Nanobody design against an anti-sigma F factor antagonist

The target is stage II sporulation protein AA, an anti-sigma F factor antagonist from Streptomycetaceae. Its binding site spans helices and neighboring loops, with exposed hydrophobic side chains among polar and charged ones. The structures and binding effects described here all come from a prediction model, with nothing measured in a lab.

Target sequence: MDLHEDGGLRIVRAEAELDWERSQAFAERIREAARADGARVVVDLSAAVFADSSTLHVLLEARRELADRGGRLVLAGPLGAGIRRLFDLTMTSGHFEFAADTAAARHALENGPPDHLAEREPRSPET

Starting nanobody: QVQLVESGGGSVQAGGSLRLSCAASGYILDIDLMAWFRQAPGKGDERVAVIVVSISLANYADSVKGRFTISQDNAKNTVYLQMNSLKPEDTALYYCASKNLKNIPPGKWNWGQGTQVTVSS

In silico complex, binder last:
Amino acid sequence: MDLHEDGGLRIVRAEAELDWERSQAFAERIREAARADGARVVVDLSAAVFADSSTLHVLLEARRELADRGGRLVLAGPLGAGIRRLFDLTMTSGHFEFAADTAAARHALENGPPDHLAEREPRSPET
Amino acid sequence: QVQLVESGGGSVQAGGSLRLSCAASGYILDIDLMAWFRQAPGKGDERVAVIVVSISLANYADSVKGRFTISQDNAKNTVYLQMNSLKPEDTALYYCASKNLKNIPPGKWNWGQGTQVTVSS
Repeated sequence: MDLHEDGGLRIVRAEAELDWERSQAFAERIREAARADGARVVVDLSAAVFADSSTLHVLLEARRELADRGGRLVLAGPLGAGIRRLFDLTMTSGHFEFAADTAAARHALENGPPDHLAEREPRSPET
Repeated sequence: QVQLVESGGGSVQAGGSLRLSCAASGYILDIDLMAWFRQAPGKGDERVAVIVVSISLANYADSVKGRFTISQDNAKNTVYLQMNSLKPEDTALYYCASKNLKNIPPGKWNWGQGTQVTVSS
């Protein structure tokens, strides 16, 4: 079971190799976890060695859908060198919120959204 | 083997525009990522734009964001770099590159020959 629920927090664990077929199954699990309004989703990438562009596409779509519904997406490490390289090669790191591990991801989600999504200070610029 | 052929370089005044093209041929199913790099005199290589081919996802270096646009024509296996609001510091040898991301580790960059862009003040 790659999908876990813990008080409204959903964790989807990646397999070691996310080739075309595994990326589609993984994408379906992420889409399901992201479906509920206000969903807080952690994608645990700590076991992953490889992911393809379809996985990137699903993660980007999930982030958008979660944001539209008041939810959040956090990608949890530790990231293997191959996965870090994928984000570097595609220049996509800035699209995602990362946490060092699933415990850190849970903590971040329990403490509310990043500053640019929170109404903390008048006139805080968007980044 | 993947073959990459650039075109569209030249000289332009600051504030002007140029459009570079990179036509791919050969084993094009091995191409997952296309990118534009540049090398200015006395500097190392800088990756200025990248496109993830299968999903048309484009990303840019901060130095060119908002001014440069990478795009693709899947039917022609060609990517473009539209360069607007050019500055003298954009003067460089521009070259396209492709990469296979399906292997572990990913394949090496395949490089084109490069095309010179010169922006005069």

Residues are numbered sequentially along each chain, without an antibody numbering scheme. Each design is compared with the parent sequence, the best so far, and its changes carry forward only if it scores above that parent.

The first design makes the change I55L in CDR2, where the isoleucine rests against the target's H57. Predicted binding is about the same. Leucine keeps that contact, suggesting that either branched shape can cover the histidine ring.

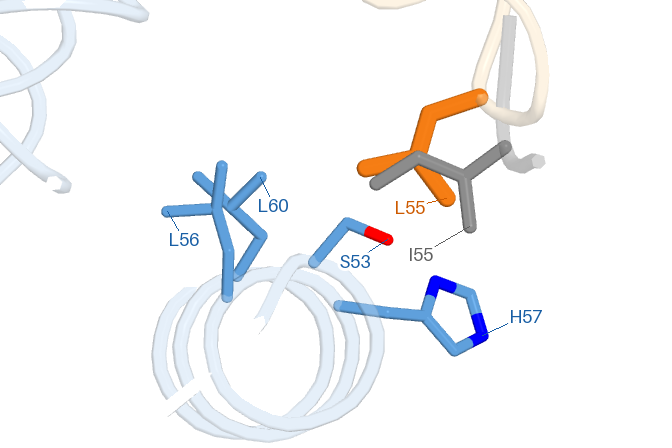
I55L near target H57 and L60, with the old side chain gray, the new one orange and target residues blue. Only one of the repeated predictions is pictured each time, with dashes for its possible hydrogen bonds; the description keeps to bonds found in a majority of the models.

Next come L33M in CDR1 and P106V in CDR3. The leucine lies against target L89 and T90, and the proline against target R85. Predicted binding is weaker. Methionine keeps both partners and valine even adds L89, so the contacts don't explain the loss, though giving up proline may loosen the loop.

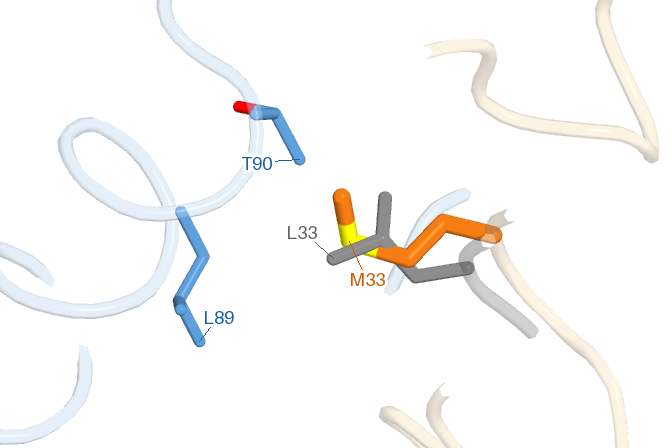
L33M beside target L89 and T90.

L33I revisits that leucine, paired with S54K in CDR2, where the serine hydrogen bonds to target S53. This design scores level with the parent. Isoleucine holds L89 but lets go of T90, while lysine only grazes S53. Neither lost contact appears essential here.

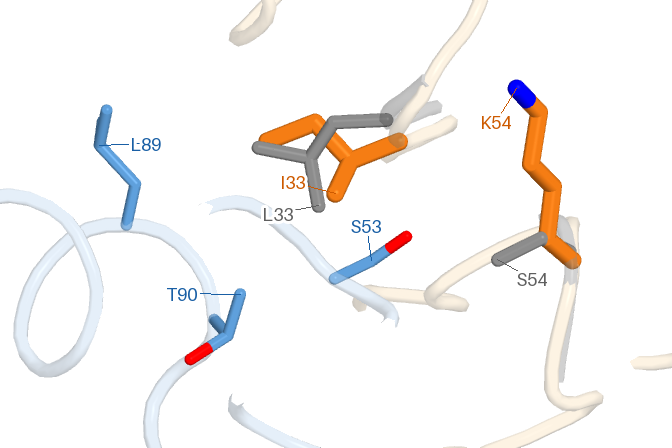
L33I and S54K with target S53, L89 and T90.

S54G changes the same hydrogen-bonding serine on its own. The result is a predicted loss, and glycine makes no lasting contact. Since the lysine design also gave up the bond without an overall cost, glycine's extra backbone flexibility may be the better explanation.

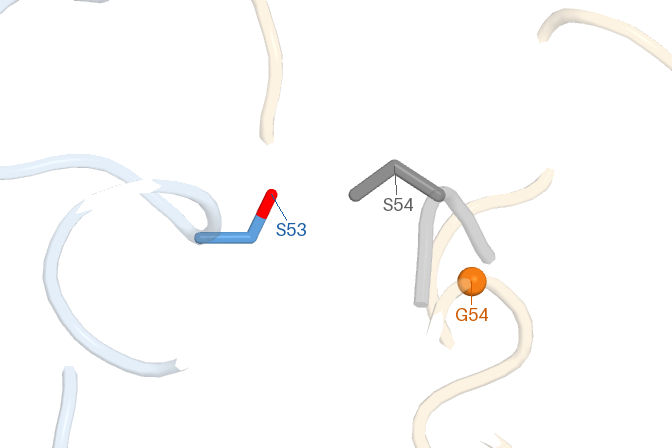
S54G next to target S53.

In CDR3, K99Y replaces a lysine lying against target L89, and I104P an isoleucine against target F50. Predicted binding is stronger, and both changes enter the parent sequence. Y99 keeps L89 and hydrogen bonds to target R85, while P104 leaves F50 and the binder's P106 loses R85. Tyrosine plausibly suits a leucine and an arginine better than a positive lysine does, but proline may also help by shaping the loop.

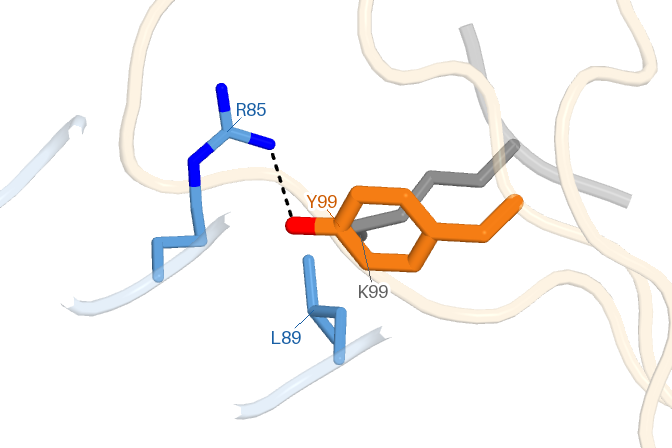
K99Y with target R85 and L89.

V50F alters a CDR2 valine touching target T90 and M91, and L101D a CDR3 leucine touching target L86. A large predicted loss follows, and the model cannot place the nanobody with confidence. The ring may crowd the interface, or aspartate may be costly to bury against leucine.

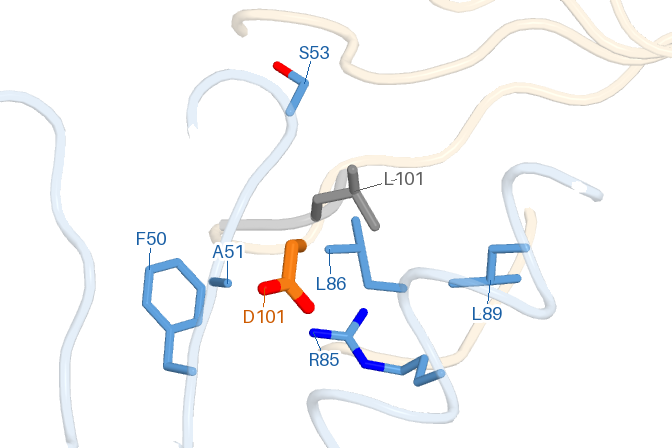
L101D laid onto the parent's pose, near target R85, L86 and L89.

Another design combines L57I, at the CDR2 contact with target L60, and L101N, at the contact with target L86. It scores far below the parent. I57 hardly reaches L60, and N101 merely brushes target F50, A51 and D52. Two hydrophobic contacts fade together, and either could be responsible.

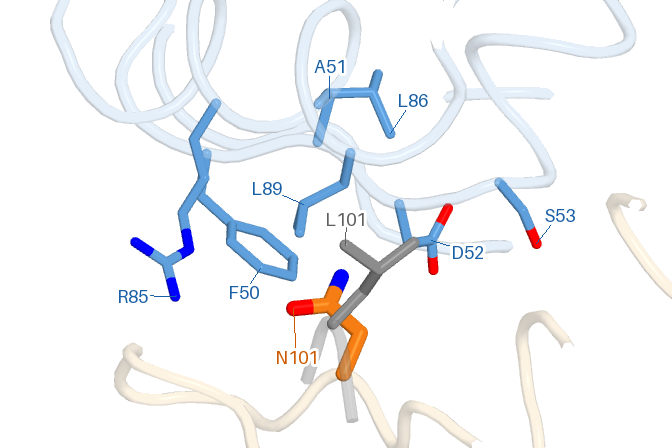
L101N among target F50, A51, D52 and L86.

L33T changes the leucine over target L89 and T90, alongside N100A at a CDR3 position with no stable target contact. Predicted binding is much weaker. Threonine only skims the two residues, alanine stays clear, and the binder's L101 picks up target D52. Threonine may be too small and polar, although N100 could have been supporting the loop.

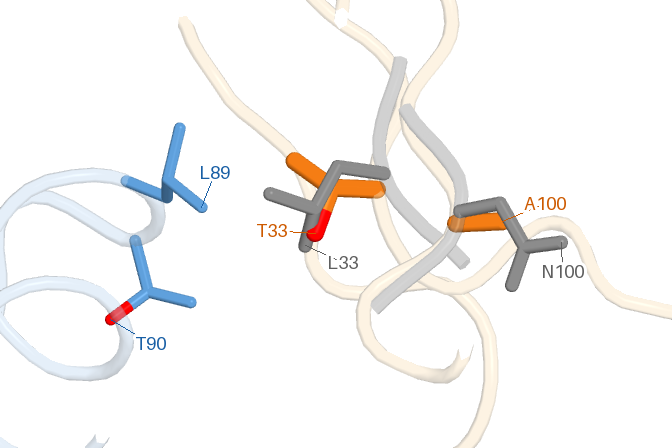
L33T and N100A, with target L89 and T90.

I55A shortens the side chain on target H57, while K102W replaces a CDR3 lysine that has no regular partner. The predicted loss is large. Alanine still touches H57, and tryptophan meets target D19, F50 and D52. Those extra contacts may come at a price, since a bulky ring replaces a positive charge beside two acids, but alanine's smaller surface could also matter.

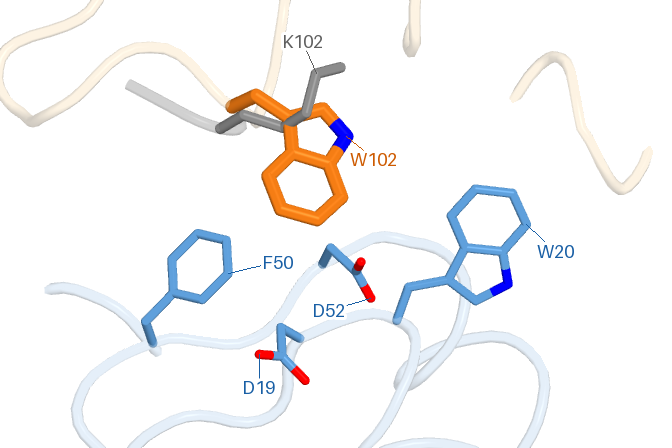
K102W near target D19, W20, F50 and D52.

Y99E and L101S change the tyrosine on target R85 and L89 and the leucine on target L86. This pair scores far below the parent, with no reliable binding pose. Glutamate could in principle pair with R85, but stripping two large side chains from a leucine-rich surface probably outweighs that.

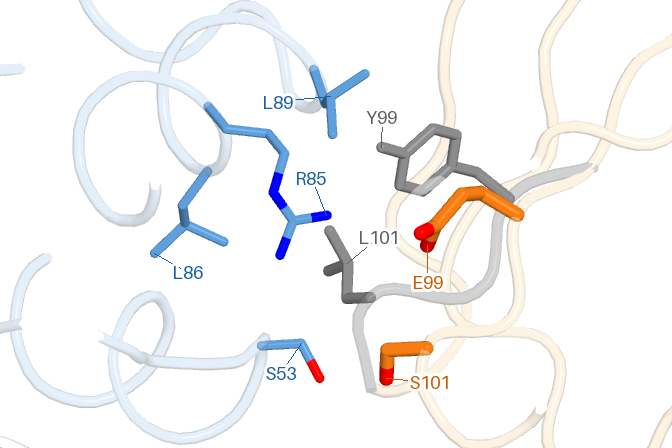
Y99E and L101S laid onto the parent's pose, with target R85, L86 and L89.

With L33Q and I55Y, the changes fall on the nanobody's contacts with target L89 and T90 and with target H57, respectively. Predicted binding is far weaker, and the pose is uncertain. A polar amide may suit L89 poorly, or tyrosine may be too bulky beside H57.

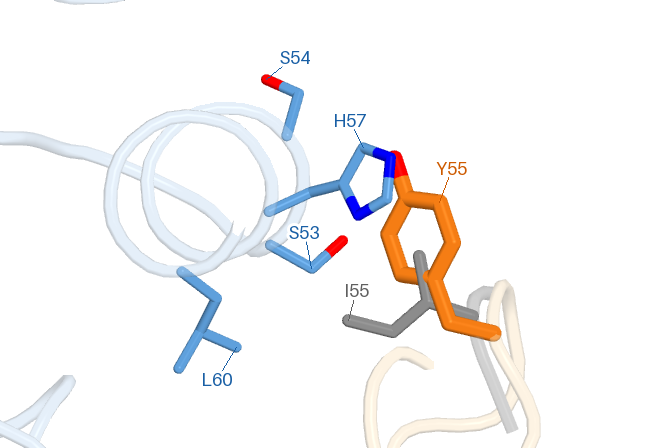
I55Y laid onto the parent's pose, near target H57 and L60.

L57Y changes the leucine on target L60, and W109K a CDR3 tryptophan on target L89. The design scores below the parent. Tyrosine keeps L60, reaches target T92 and hydrogen bonds to target H95, but lysine makes no steady contact. On the nanobody, R47 loses its packing against L89 and Y99 its bond to R85, while L101 gains L89 and K102 gains target F50. Disruption around L89 may outweigh whatever tyrosine adds.

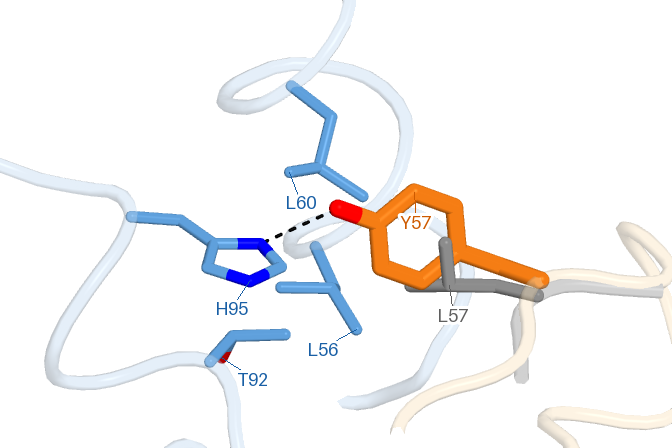
L57Y with target L56, L60, T92 and H95.

L33Y and L57N replace the leucines facing target L89 and T90 and target L60, respectively. Here the model gives a large predicted loss. Both new residues keep those partners, and the binder's L101 gains target D52, so the contacts offer little explanation. Tyrosine's bulk or asparagine's polarity may fit poorly.

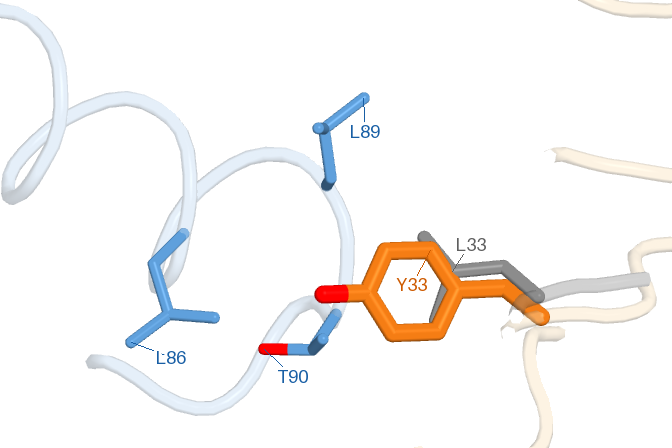
L33Y beside target L86, L89 and T90.

P104R and P105W replace adjacent CDR3 prolines, the first without a steady contact and the second against target R85. This is a predicted gain, and the parent sequence takes both changes. R104 forms a salt bridge with target E17 and lies against F50, despite the like charge of target R22 nearby. W105 has no lasting contact. Arginine's long stem and charged tip seem suited to an aromatic ring beside an acid.

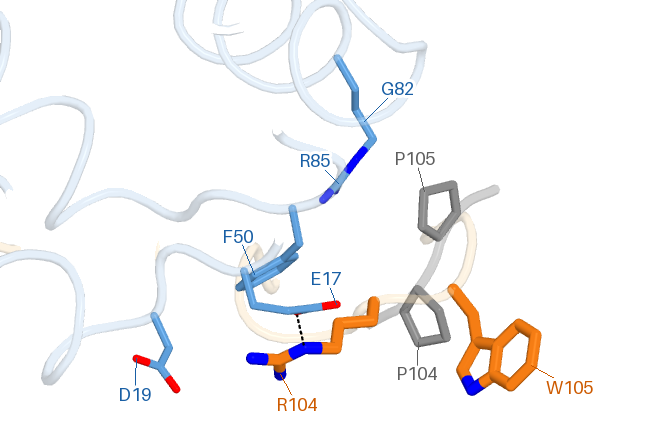
P104R and P105W with target E17, D19, F50 and R85.

R104V then changes only that arginine, the partner of target E17 and F50. Predicted binding is much weaker. Valine reaches neither, and although the binder's W105 gains target R85, its S54 loses the bond to S53 and its L101 loses L86. Arginine therefore matters in this loop, perhaps by steadying the whole pose.

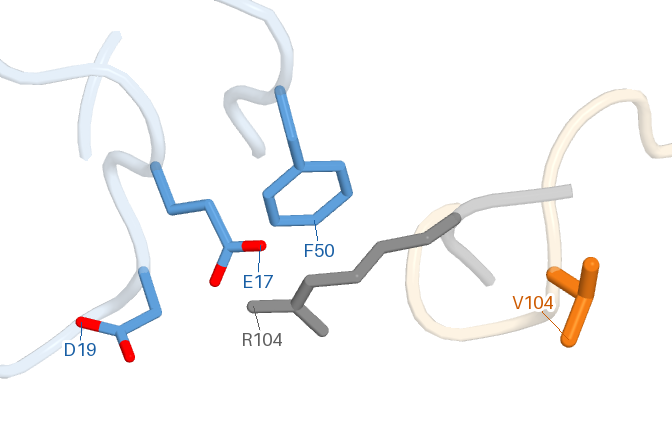
R104V near target E17, D19 and F50.

D32S in CDR1 and K102R in CDR3 change residues that lightly touch target S53 and F50, respectively. Predicted binding is essentially unchanged. Serine loses its faint contact, arginine still grazes F50, and the binder's L101 gains target L89. Both positions appear peripheral in this parent.

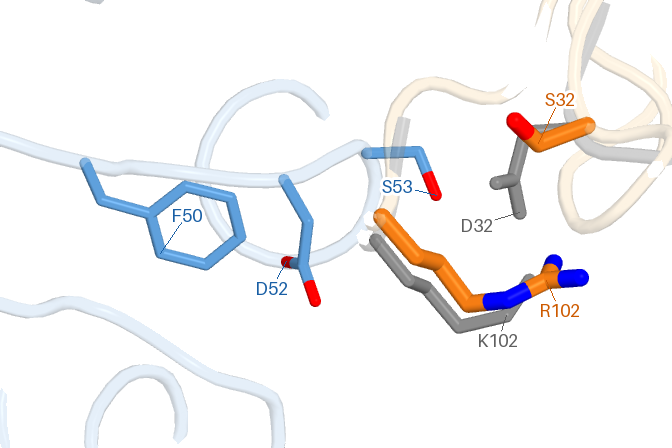
D32S and K102R with target F50, D52 and S53.

I31G removes a CDR1 side chain that has no consistent target contact. The design scores above the parent, and the change is kept. Glycine makes no contact either, but the binder's D32 now hydrogen bonds to target S53, and its L101 moves from target L86 to L89. The benefit is probably indirect, with glycine letting the loop settle differently.

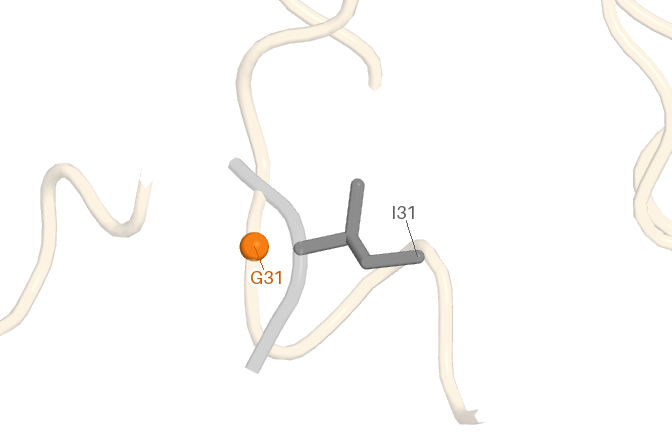
I31G, with no target residue close enough to draw.

That design is the best overall, carrying I31G, K99Y, I104R and P105W relative to the start. Its predicted binding is far stronger than the starting nanobody's, and its interface is modelled with confidence.

Final nanobody: QVQLVESGGGSVQAGGSLRLSCAASGYILDGDLMAWFRQAPGKGDERVAVIVVSISLANYADSVKGRFTISQDNAKNTVYLQMNSLKPEDTALYYCASYNLKNRWPGKWNWGQGTQVTVSS

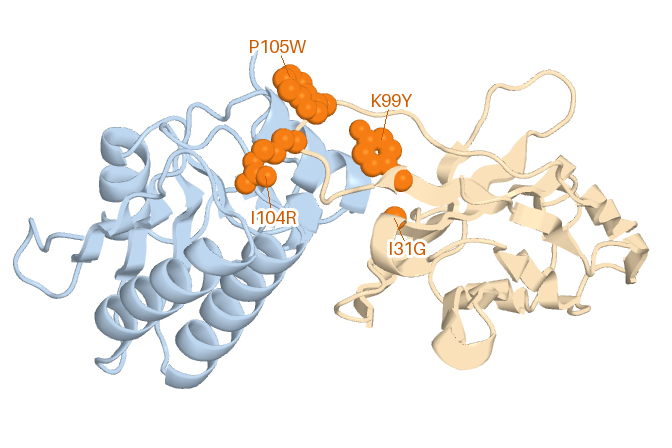
The final complex, with the target pale blue, the nanobody pale orange and side chains that differ from the start as orange spheres.

The predictions favor hydrophobic cover for target L89, supplied by the binder's L33, Y99, L101 and W109. Y99 no longer bonds to R85 in the final model, leaving packing as its lasting role. The binder's V50 and V52 cover target T90, with V50 also on M91, while medium aliphatic side chains at binder positions 55 and 57 meet target H57 and L60.

Polar contacts surround this core. The nanobody's framework R47 hydrogen bonds to the backbone of target D88 and L89, and its N59 to the T90 backbone and H95, though neither was varied. Its D32 and S54 bond to target S53. The clearest preference is for arginine at binder position 104, which ends up against target F50 and salt bridged to E17 and D19.

On the nanobody, the predictions favor glycine at 31 but not at 54, and argue against valine at 104. They also discourage polar replacements at 33 and 101 and aromatic rings at 33, 50, 55 and 102, although each of those came paired with another change and cannot take the blame alone.